The target is a DUF3718 domain-containing protein from unclassified Colwelliaceae.

Target sequence: MKFTKLSIIALLIGISPATFASQYKFVASDDHPLTKVCVAAVQDNLLRYTRTVKNNGFTYQVIANHLKCNEQNIADFAYSYNSLRTAKFINAYKKNPVSFTEIAQYVPADKAQDIVVIKVSSR

Starting minibinder sequence: MLKELLKNPKYRKTAKKYIRLLKKAKPKEQKKVLIAFNKFVSENDLDPSIQFDFYDLYKEVKKKKSQ

Co-folded model of the target and the binder:
């Protein structure tokens, strides 16, 4: 009562084309806590985002309004990579929140099999 | 930047205090000083980039204490 499932999987894999969705790998450009905040935001890791912000003495308001990641406001940066949980959380602390629904409509749905490395800087 | 903060009469005394505290801090206390400075920057709505120069100083002080 084993190995029967492997035969079924092999048939299904042989027909389907590979997915073309882009895969992102976010690499910090330095070890600064603000860069770690940028990386956590763009990785859609809300728990790491909140810990990194609070454990380093930042406030959500100052980060949301002043931190730039790769020359973009941090909420916009996270949203541009479809990191919706962190982007929405951060945007809620901005003085002038923006609508992310419109931004998401402009993100191309490229289907690629490669991994795109994104270098992340807070400077 | 930290240099600009040190030129600002409103914040110069506080910034110098934090630099002195960092240099005098025991190894266990050095991160606490860093976090306190970051909070001071945030609470005064100062540009978070000021924290870059202070972090570099923190790394320098921490390296000096390496055994």
């Amino acid at each position: 009562m084993k190995f029967t499932k492997l035969s079924i999987i092999a048939l299904l894999i042989g027909i389907s084309p590979a997915t073309f969705a882009s895969q992102y790998k976010f690499v910090a450009s330095d070890d600064h806590p603000l860069t770690k905040v940028c990386v956590a935001a763009v990785q859609d890791n809300l728990l790491r985002y909140t810990r990194t912000v609070k454990n380093n003495g930042f406030t959500y308001q100052v980060i949301a309004n002043h931190l730039k990641c790769n020359e973009q406001n941090i909420a916009d940066f996270a949203y541009s990579y479809n990191s919706l949980r962190t982007a929405k959380f951060i945007n809620a602390y901005k003085k002038n929140p923006v609508s992310f629904t419109e931004i998401a409509q402009y993100v191309p749905a490229d289907k690629a099999q490669d991994i795109v490395v994104i270098k992340v800087s807070s400077r | 930047m930290l240099k600009e903060l040190l030129k600002n009469p409103k914040y110069r005394k506080t910034a110098k205090k934090y630099i002195r505290l960092l240099k005098k801090a025991k190894p266990k206390e050095q991160k606490k000083v860093l976090i306190a400075f970051n909070k001071f920057v945030s609470e005064n709505d100062l540009d978070p980039s000021i924290q870059f120069d202070f972090y570099d100083l923190y790394k320098e002080v921490k390296k000096k204490k390496s055994q």

All structures and binding changes described here are computational predictions, not experimental observations.

## Step 1: N38Q and Y55R

Are N38Q and Y55R deleterious to binding of the target?

Result: Yes, they are predicted to be strongly deleterious, so the starting sequence remains the working design. Binder Asn38 and Tyr55 hydrogen-bond to the target's backbone at Asn56 and Asp31, respectively. Such bonds depend on side-chain reach and direction, which both edits alter, but the variant cannot be placed reliably enough to show what gives way.

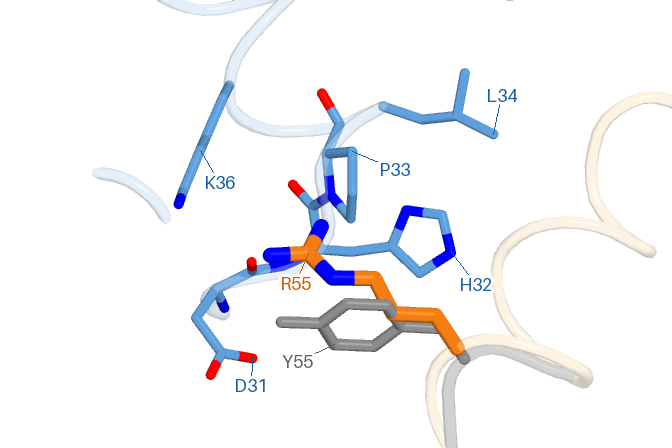
Y55R is overlaid on the earlier pose near target Asp31, His32 and Pro33, with the old side chain gray, the new one orange and target residues blue. These views use one predicted model apiece and draw its polar contacts as dashes; the description keeps to bonds found in a majority of the models.

## Step 2: F52V and K59Y

How would F52V and K59Y change the binder's engagement with the target?

Result: They weaken predicted engagement and are dropped. Binder Phe52 rests against target His32, Leu34, Ser122 and Arg123, while binder Lys59 forms a salt bridge with target Asp31. Valine offers less surface and tyrosine no positive charge. Either could matter, and the new contacts are uncertain.

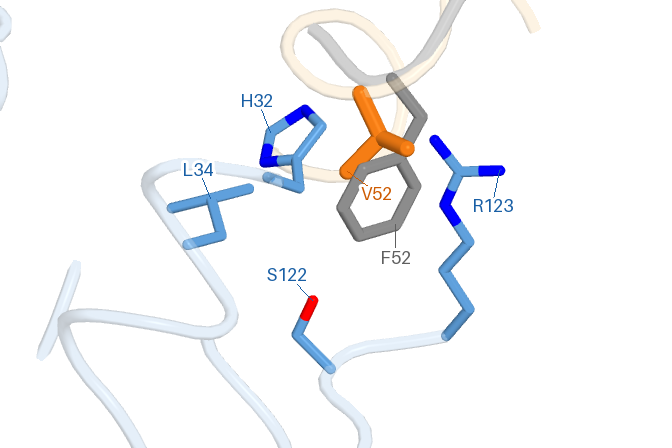
F52V is overlaid on the earlier pose beside target His32, Leu34, Ser122 and Arg123.

## Step 3: N38L and K59P

Are N38L and K59P likely to harm binding?

Result: Yes, the predicted harm is large, and no dependable pose emerges. Leucine's side chain cannot reproduce the hydrogen bond from binder Asn38 to target Asn56. Proline removes the charge facing target Asp31 and may also distort the binder's fourth helix.

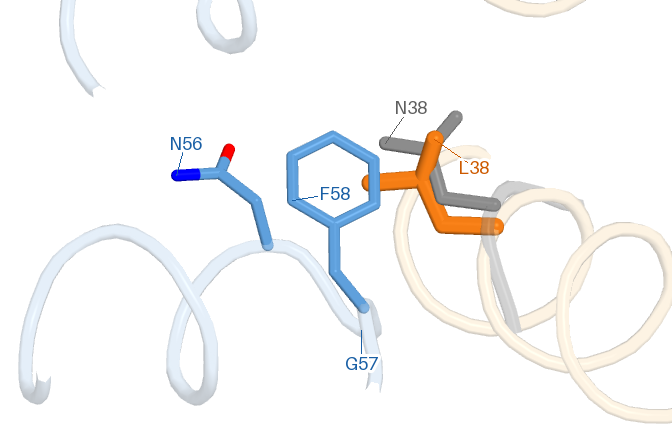
N38L is overlaid on the earlier pose near target Asn56, Gly57 and Phe58.

## Step 4: P48V

Is P48V deleterious to binding?

Result: No, it is computed to be about neutral, and the working design keeps proline. Binder Pro48 touches target Leu34, Val62 and His66, and valine retains the contacts with Leu34 and His66. One compact nonpolar side chain seems able to stand in for another here.

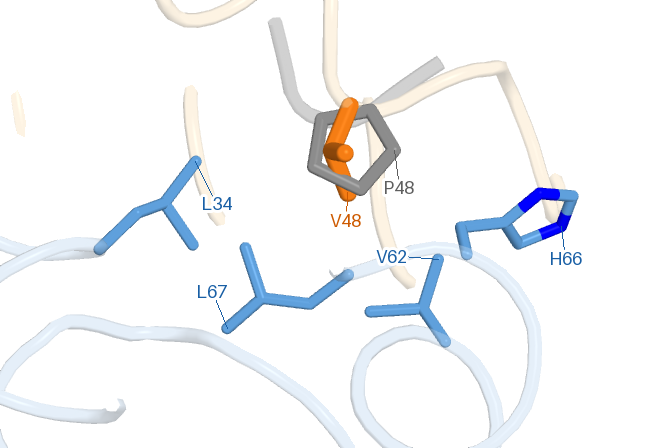
P48V appears with target Leu34, Val62, His66 and Leu67.

## Step 5: N38R and D45N

How would N38R and D45N change engagement?

Result: Modelled engagement weakens sharply, and the binder's placement becomes uncertain. Binder Asn38 lies against target Gly57 and Phe58, where a long, charged arginine may fit poorly. In a binder loop, Asp45 hydrogen-bonds to target His66, and removing its charge could add to the cost.

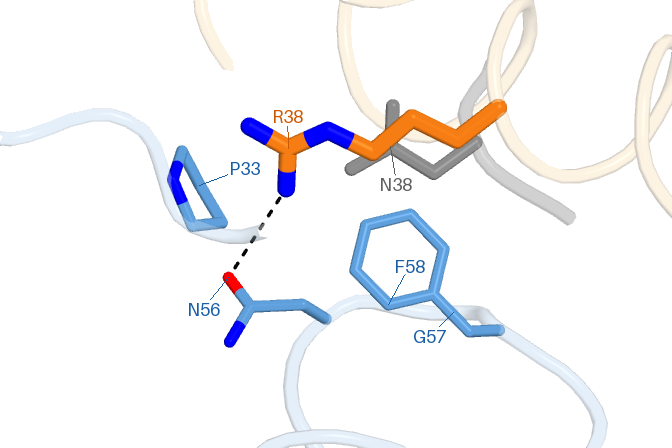
N38R is shown with target Pro33, Asn56, Gly57 and Phe58.

## Step 6: S42T and K59G

Are S42T and K59G likely to be harmful?

Result: Yes, they are predicted to be very harmful. Threonine adds a methyl group where binder Ser42 meets target Phe58. Glycine gives up the salt bridge to target Asp31 and tends to loosen helices. Without a trustworthy pose, crowding and flexibility both remain guesses.

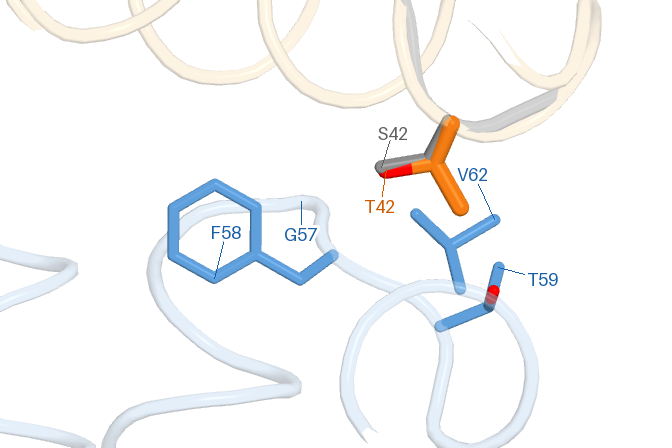
S42T is overlaid on the earlier pose near target Gly57, Phe58, Thr59 and Val62.

## Step 7: Q51R

Is Q51R deleterious to binding of the target?

Result: Yes, predicted binding suffers. Binder Gln51 lies against target Phe58, and this lone edit ties the loss to its position. Arginine's extra length or charge may suit that aromatic neighbour poorly, although its own contacts are unresolved.

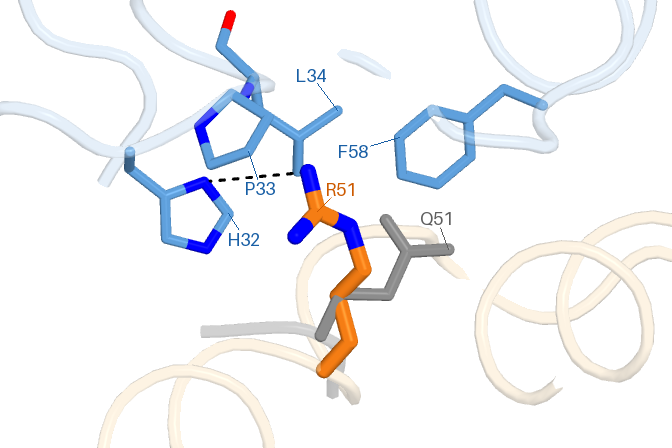
Q51R appears with target His32, Pro33, Leu34 and Phe58.

## Step 8: F52M and D56A

What would F52M and D56A do to engagement?

Result: They weaken computed engagement, leaving no clear bound arrangement. Methionine replaces the ring against target His32 and Leu34 with a flexible chain. Alanine removes the salt bridge from binder Asp56 to target Arg123. The two effects cannot be separated here.

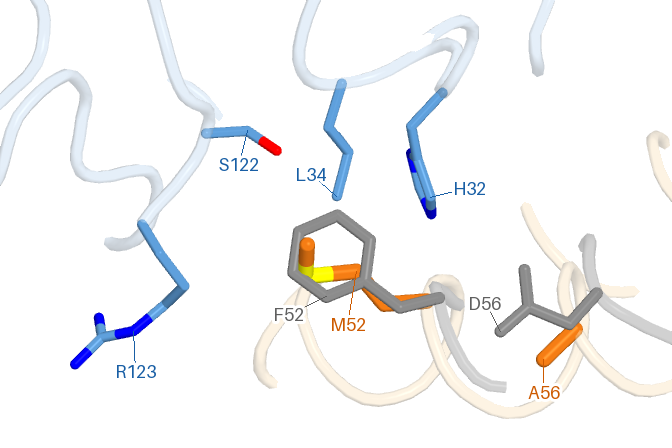
F52M and D56A are shown with target His32, Leu34, Ser122 and Arg123.

## Step 9: P48Q and D56S

Are P48Q and D56S likely to harm binding?

Result: Yes, harm is predicted. Glutamine brings a longer, polar side chain to the spot beside target Leu34 and Val62, and serine has no charge to offer target Arg123. The missing salt bridge is a plausible cause, though the variant's pose is uncertain.

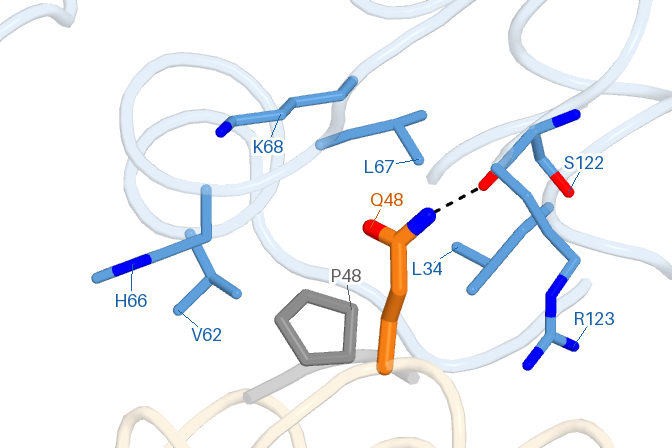
P48Q appears with target residues including Leu34, Val62 and His66.

## Step 10: D56W and K59H

Are D56W and K59H deleterious?

Result: Yes, they are deleterious in the model, which finds no convincing placement. The edits replace both of the binder's salt-bridging residues, the partners of target Arg123 and Asp31. Bulky tryptophan and mostly uncharged histidine probably cannot make up for those pairings.

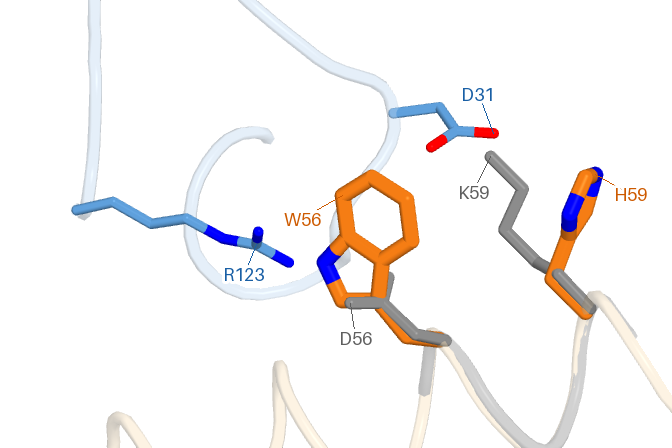
D56W and K59H are overlaid on the earlier pose near target Asp31 and Arg123.

## Step 11: I50L

How would I50L change the binder's engagement?

Result: It strengthens predicted engagement and enters the working design. Neither isoleucine nor leucine at this position in the fourth helix keeps a lasting contact with the target. Elsewhere, binder Phe52 stops touching target Ser122, and binder Tyr55 loses its packing against target Asp31 while keeping the hydrogen bond. These contacts do not explain the gain, though leucine's greater preference for helices might.

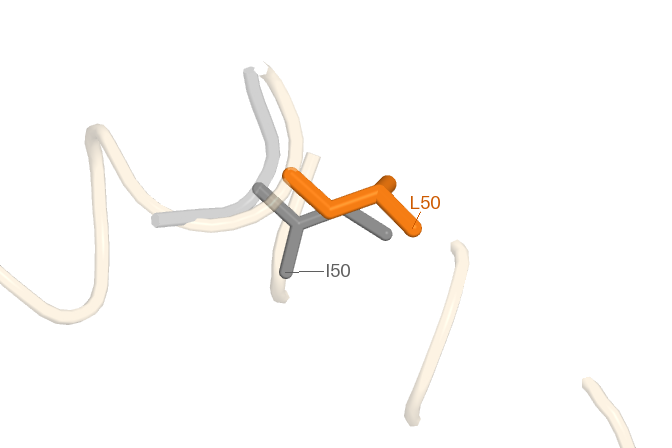
I50L is shown with no target residue near enough to draw.

## Step 12: P48D and K59Q

Are P48D and K59Q likely to be harmful?

Result: Yes, predicted binding falls steeply, and the pair is dropped. In the working design, Pro48 touches target Leu34, Phe58 and His66. Aspartate brings a charge to this largely nonpolar patch, while glutamine removes the salt bridge to target Asp31. No reliable structure shows whether one edit or the combination is responsible.

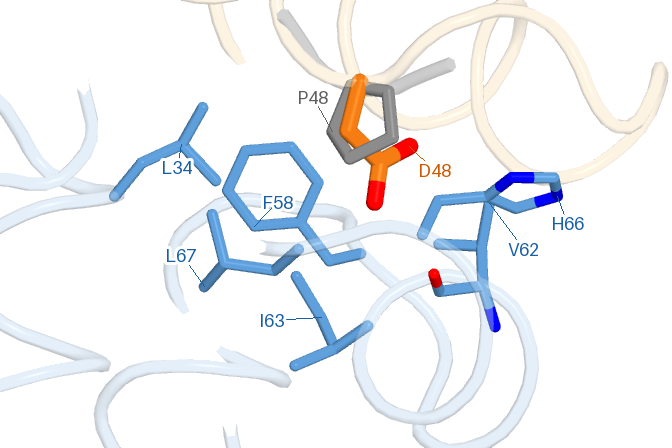
P48D is overlaid on the earlier pose near target Leu34, Phe58, Val62 and His66.

## Step 13: K39L and K59Y

Are K39L and K59Y deleterious to binding?

Result: Yes, they are predicted to be deleterious. Binder Tyr59 hydrogen-bonds to target Asp31 and lies against His32 and Pro33 in the same loop. However, binder Leu39 loses the packing and backbone hydrogen bond that lysine has with target Gly57. The binder shifts: its Phe52 gains contacts, but its Ile35 and Asn38 lose packing along target Asn56 to Phe58. The third helix's losses may outweigh the fourth helix's gains.

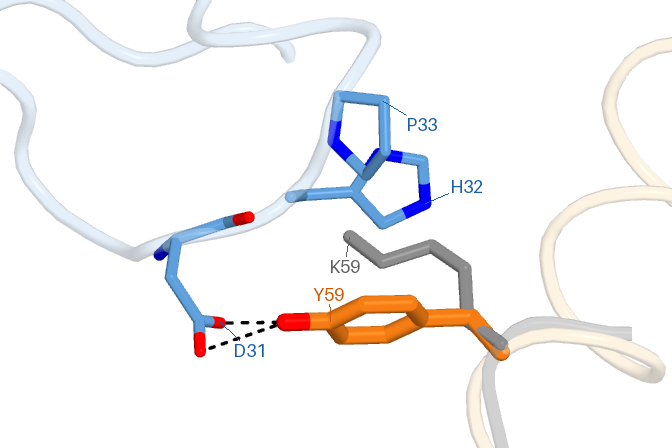
K59Y appears with target Asp31, His32 and Pro33, with the old binder overlaid on the new pose.

## Step 14: Y55S and K59Q

How would Y55S and K59Q change engagement?

Result: They strengthen modelled engagement, and both join I50L in the working design. Binder Ser55 gives up tyrosine's hydrogen bond to target Asp31 and only grazes target His32 and Phe58. Binder Gln59 rests against target Asp31 and His32 in place of the salt bridge.

The binder repositions, losing hydrogen bonds to target Gly57 and Thr59, while its Phe52 reaches target Phe58 and Val62 and its Ile35 reaches target Asn55. The small serine may make room for this fit. K59Q also features in the loss at step 12, so its accompanying edit appears to matter.

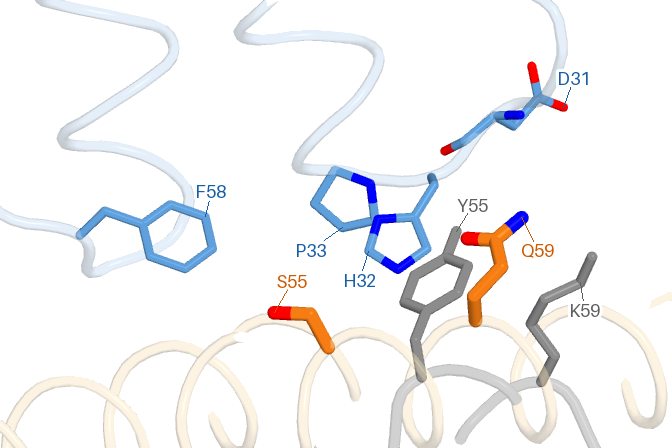
Y55S and K59Q are shown with target Asp31, His32, Pro33 and Phe58.

## Step 15: L34I and S55N

Are the binder edits L34I and S55N likely to harm binding?

Result: Yes, severe harm is predicted, with no dependable pose. The binder's Leu34 touches target Pro33, and isoleucine, branching closer to the backbone, may disturb that fit. Asparagine adds bulk where binder Ser55 skims target His32 and Phe58, perhaps crowding the repositioned interface.

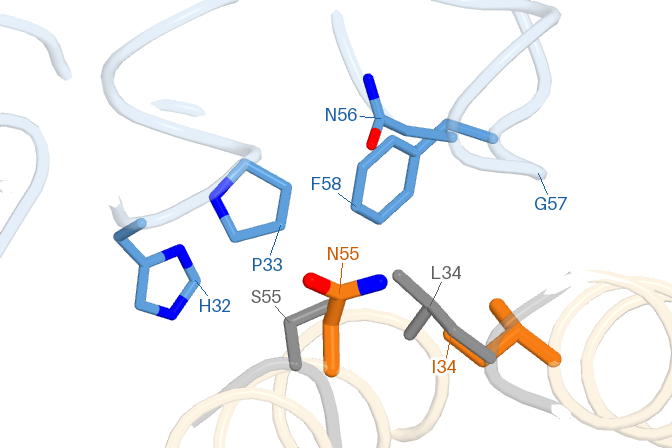
S55N and L34I appear with target His32, Pro33, Asn56, Gly57 and Phe58.

## Step 16: I35N and D56S

Are I35N and D56S deleterious?

Result: Yes, computed binding is far poorer. Binder Ile35 covers target Asn55, Asn56 and Gly57, and binder Asp56 now hydrogen-bonds to target His32. Asparagine sacrifices nonpolar surface and serine may fall short of the histidine, but the variant's contacts cannot be assigned.

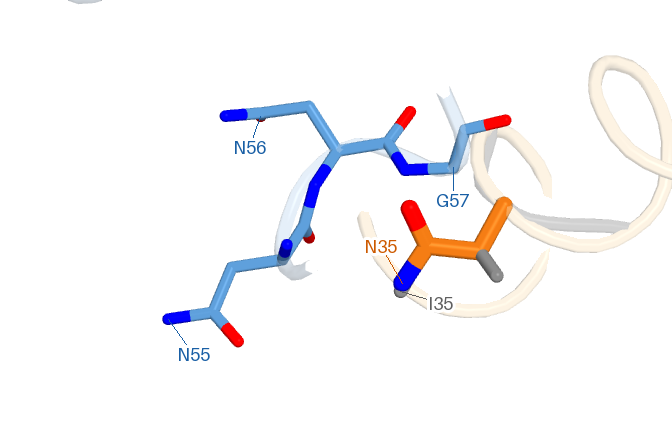
I35N is overlaid on the earlier pose near target Asn55, Asn56 and Gly57.

## Step 17: P48D and F52L

What would P48D and F52L do to engagement?

Result: They strengthen predicted engagement, and both are carried forward. Binder Asp48 loses proline's contact with target His66 but stays against target Val62 and adds a hydrogen bond to its backbone. Binder Leu52 keeps target Leu34, Val62 and His66 as neighbours while releasing Phe58, Ile63 and Leu67.

Binder Gln51 gains hydrogen bonds to the target's backbone at Gly57 and Thr59, and binder Lys31 meets target Asn56, although binder Asn38 and Gln59 lose some packing. The new bonds may repay the lost aromatic surface. P48D has a different partner and background than in step 12, and neither edit earns the credit alone.

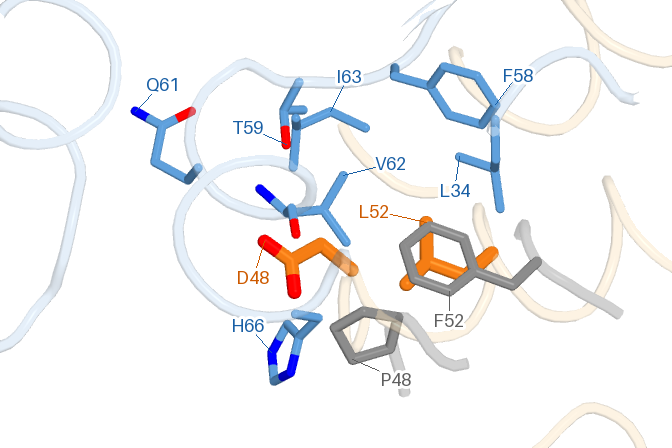
F52L and P48D appear with target residues including Leu34, Phe58, Val62 and His66.

## Step 18: K28S and V33I

Are K28S and V33I likely to be harmful?

Result: No, they are expected to be roughly neutral, and they are not kept. Both positions lie in the binder's third helix and lack persistent target contacts before and after, which is consistent with so little effect.

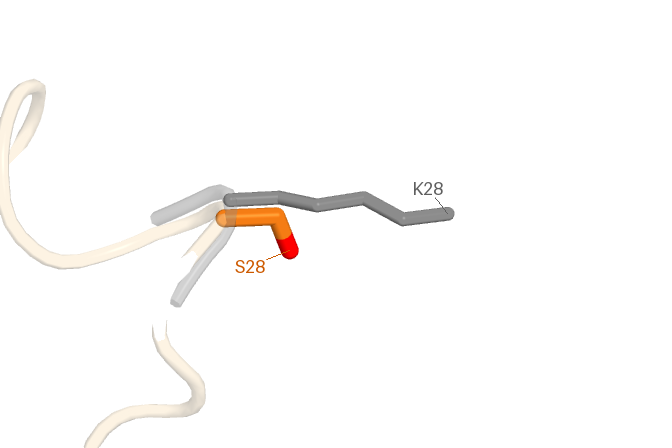
K28S is shown with no target residue within drawing range.

## Step 19: D56Q

Is D56Q deleterious to binding of the target?

Result: Yes, it is predicted to be strongly deleterious, so aspartate stays. Binder Asp56 hydrogen-bonds to target His32 and forms a salt bridge with target Arg123, and glutamine maintains neither. Binder Gln59 also loses its hydrogen bond to target Asp31, while binder Lys31 loses its packing against target Asn56 and approaches the like-charged target Lys36. Renewed contact between binder Asn38 and target Phe58 does not compensate. The short acidic side chain appears to steady the wider interface.

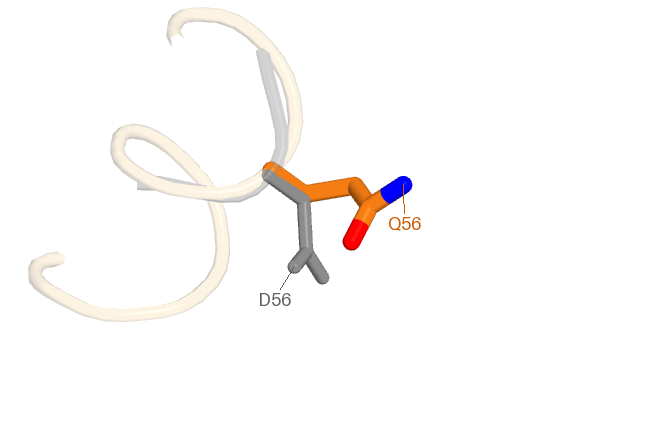
D56Q is shown with the old binder overlaid on the new pose and no target residue close enough to draw.

## What the predictions favor

The best design comes from step 17 and carries P48D, I50L, F52L, Y55S and K59Q. It is predicted to bind far better than the start, with a confidently modelled interface.

Final sequence: MLKELLKNPKYRKTAKKYIRLLKKAKPKEQKKVLIAFNKFVSENDLDDSLQLDFSDLYQEVKKKKSQ

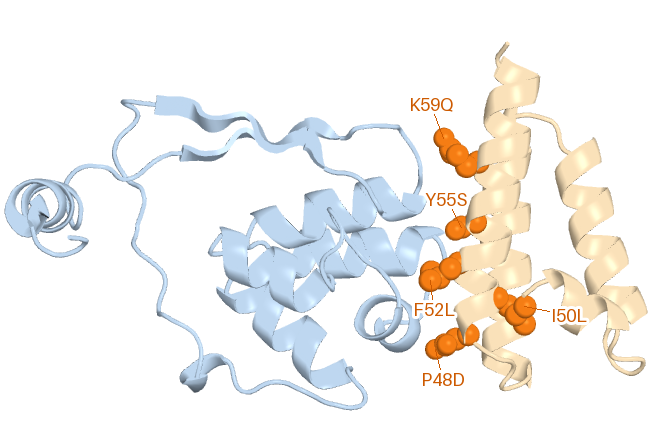
The whole final complex shows the target in pale blue and the binder in pale orange, with side chains that differ from the start as orange spheres.

The predictions favor a binder that combines modest nonpolar packing with hydrogen bonds to the target's backbone. On the binder's third helix, nonpolar Ile35 covers target Asn55 and Asn56, while Lys31 and the short amide of Asn38 hydrogen-bond to target Asn56. On its fourth, polar Asp48 and Gln51 bond to the target's backbone, nonpolar Leu52 meets target Leu34, Val62 and His66, and small Ser55 fits beside target Phe58. Away from the interface, leucine is preferred to isoleucine at binder position 50.

Around the target's Asp31 and His32, the model favors complementary polar groups. Acidic binder Asp56 holds target His32 and Arg123, while binder Gln59 and positively charged Lys62 engage target Asp31. Nearby, aromatic binder Tyr58 rests on target Pro33.

The clearest things to avoid in the binder are arginine at position 51 and losing the acid at 56. Replacing Asn38, making position 35 polar, or putting proline or glycine at 59 also accompanies large predicted losses, though only in paired edits. Context matters as well, since P48D and K59Q fare poorly as a pair on an earlier design, yet both belong to the design the predictions favor most.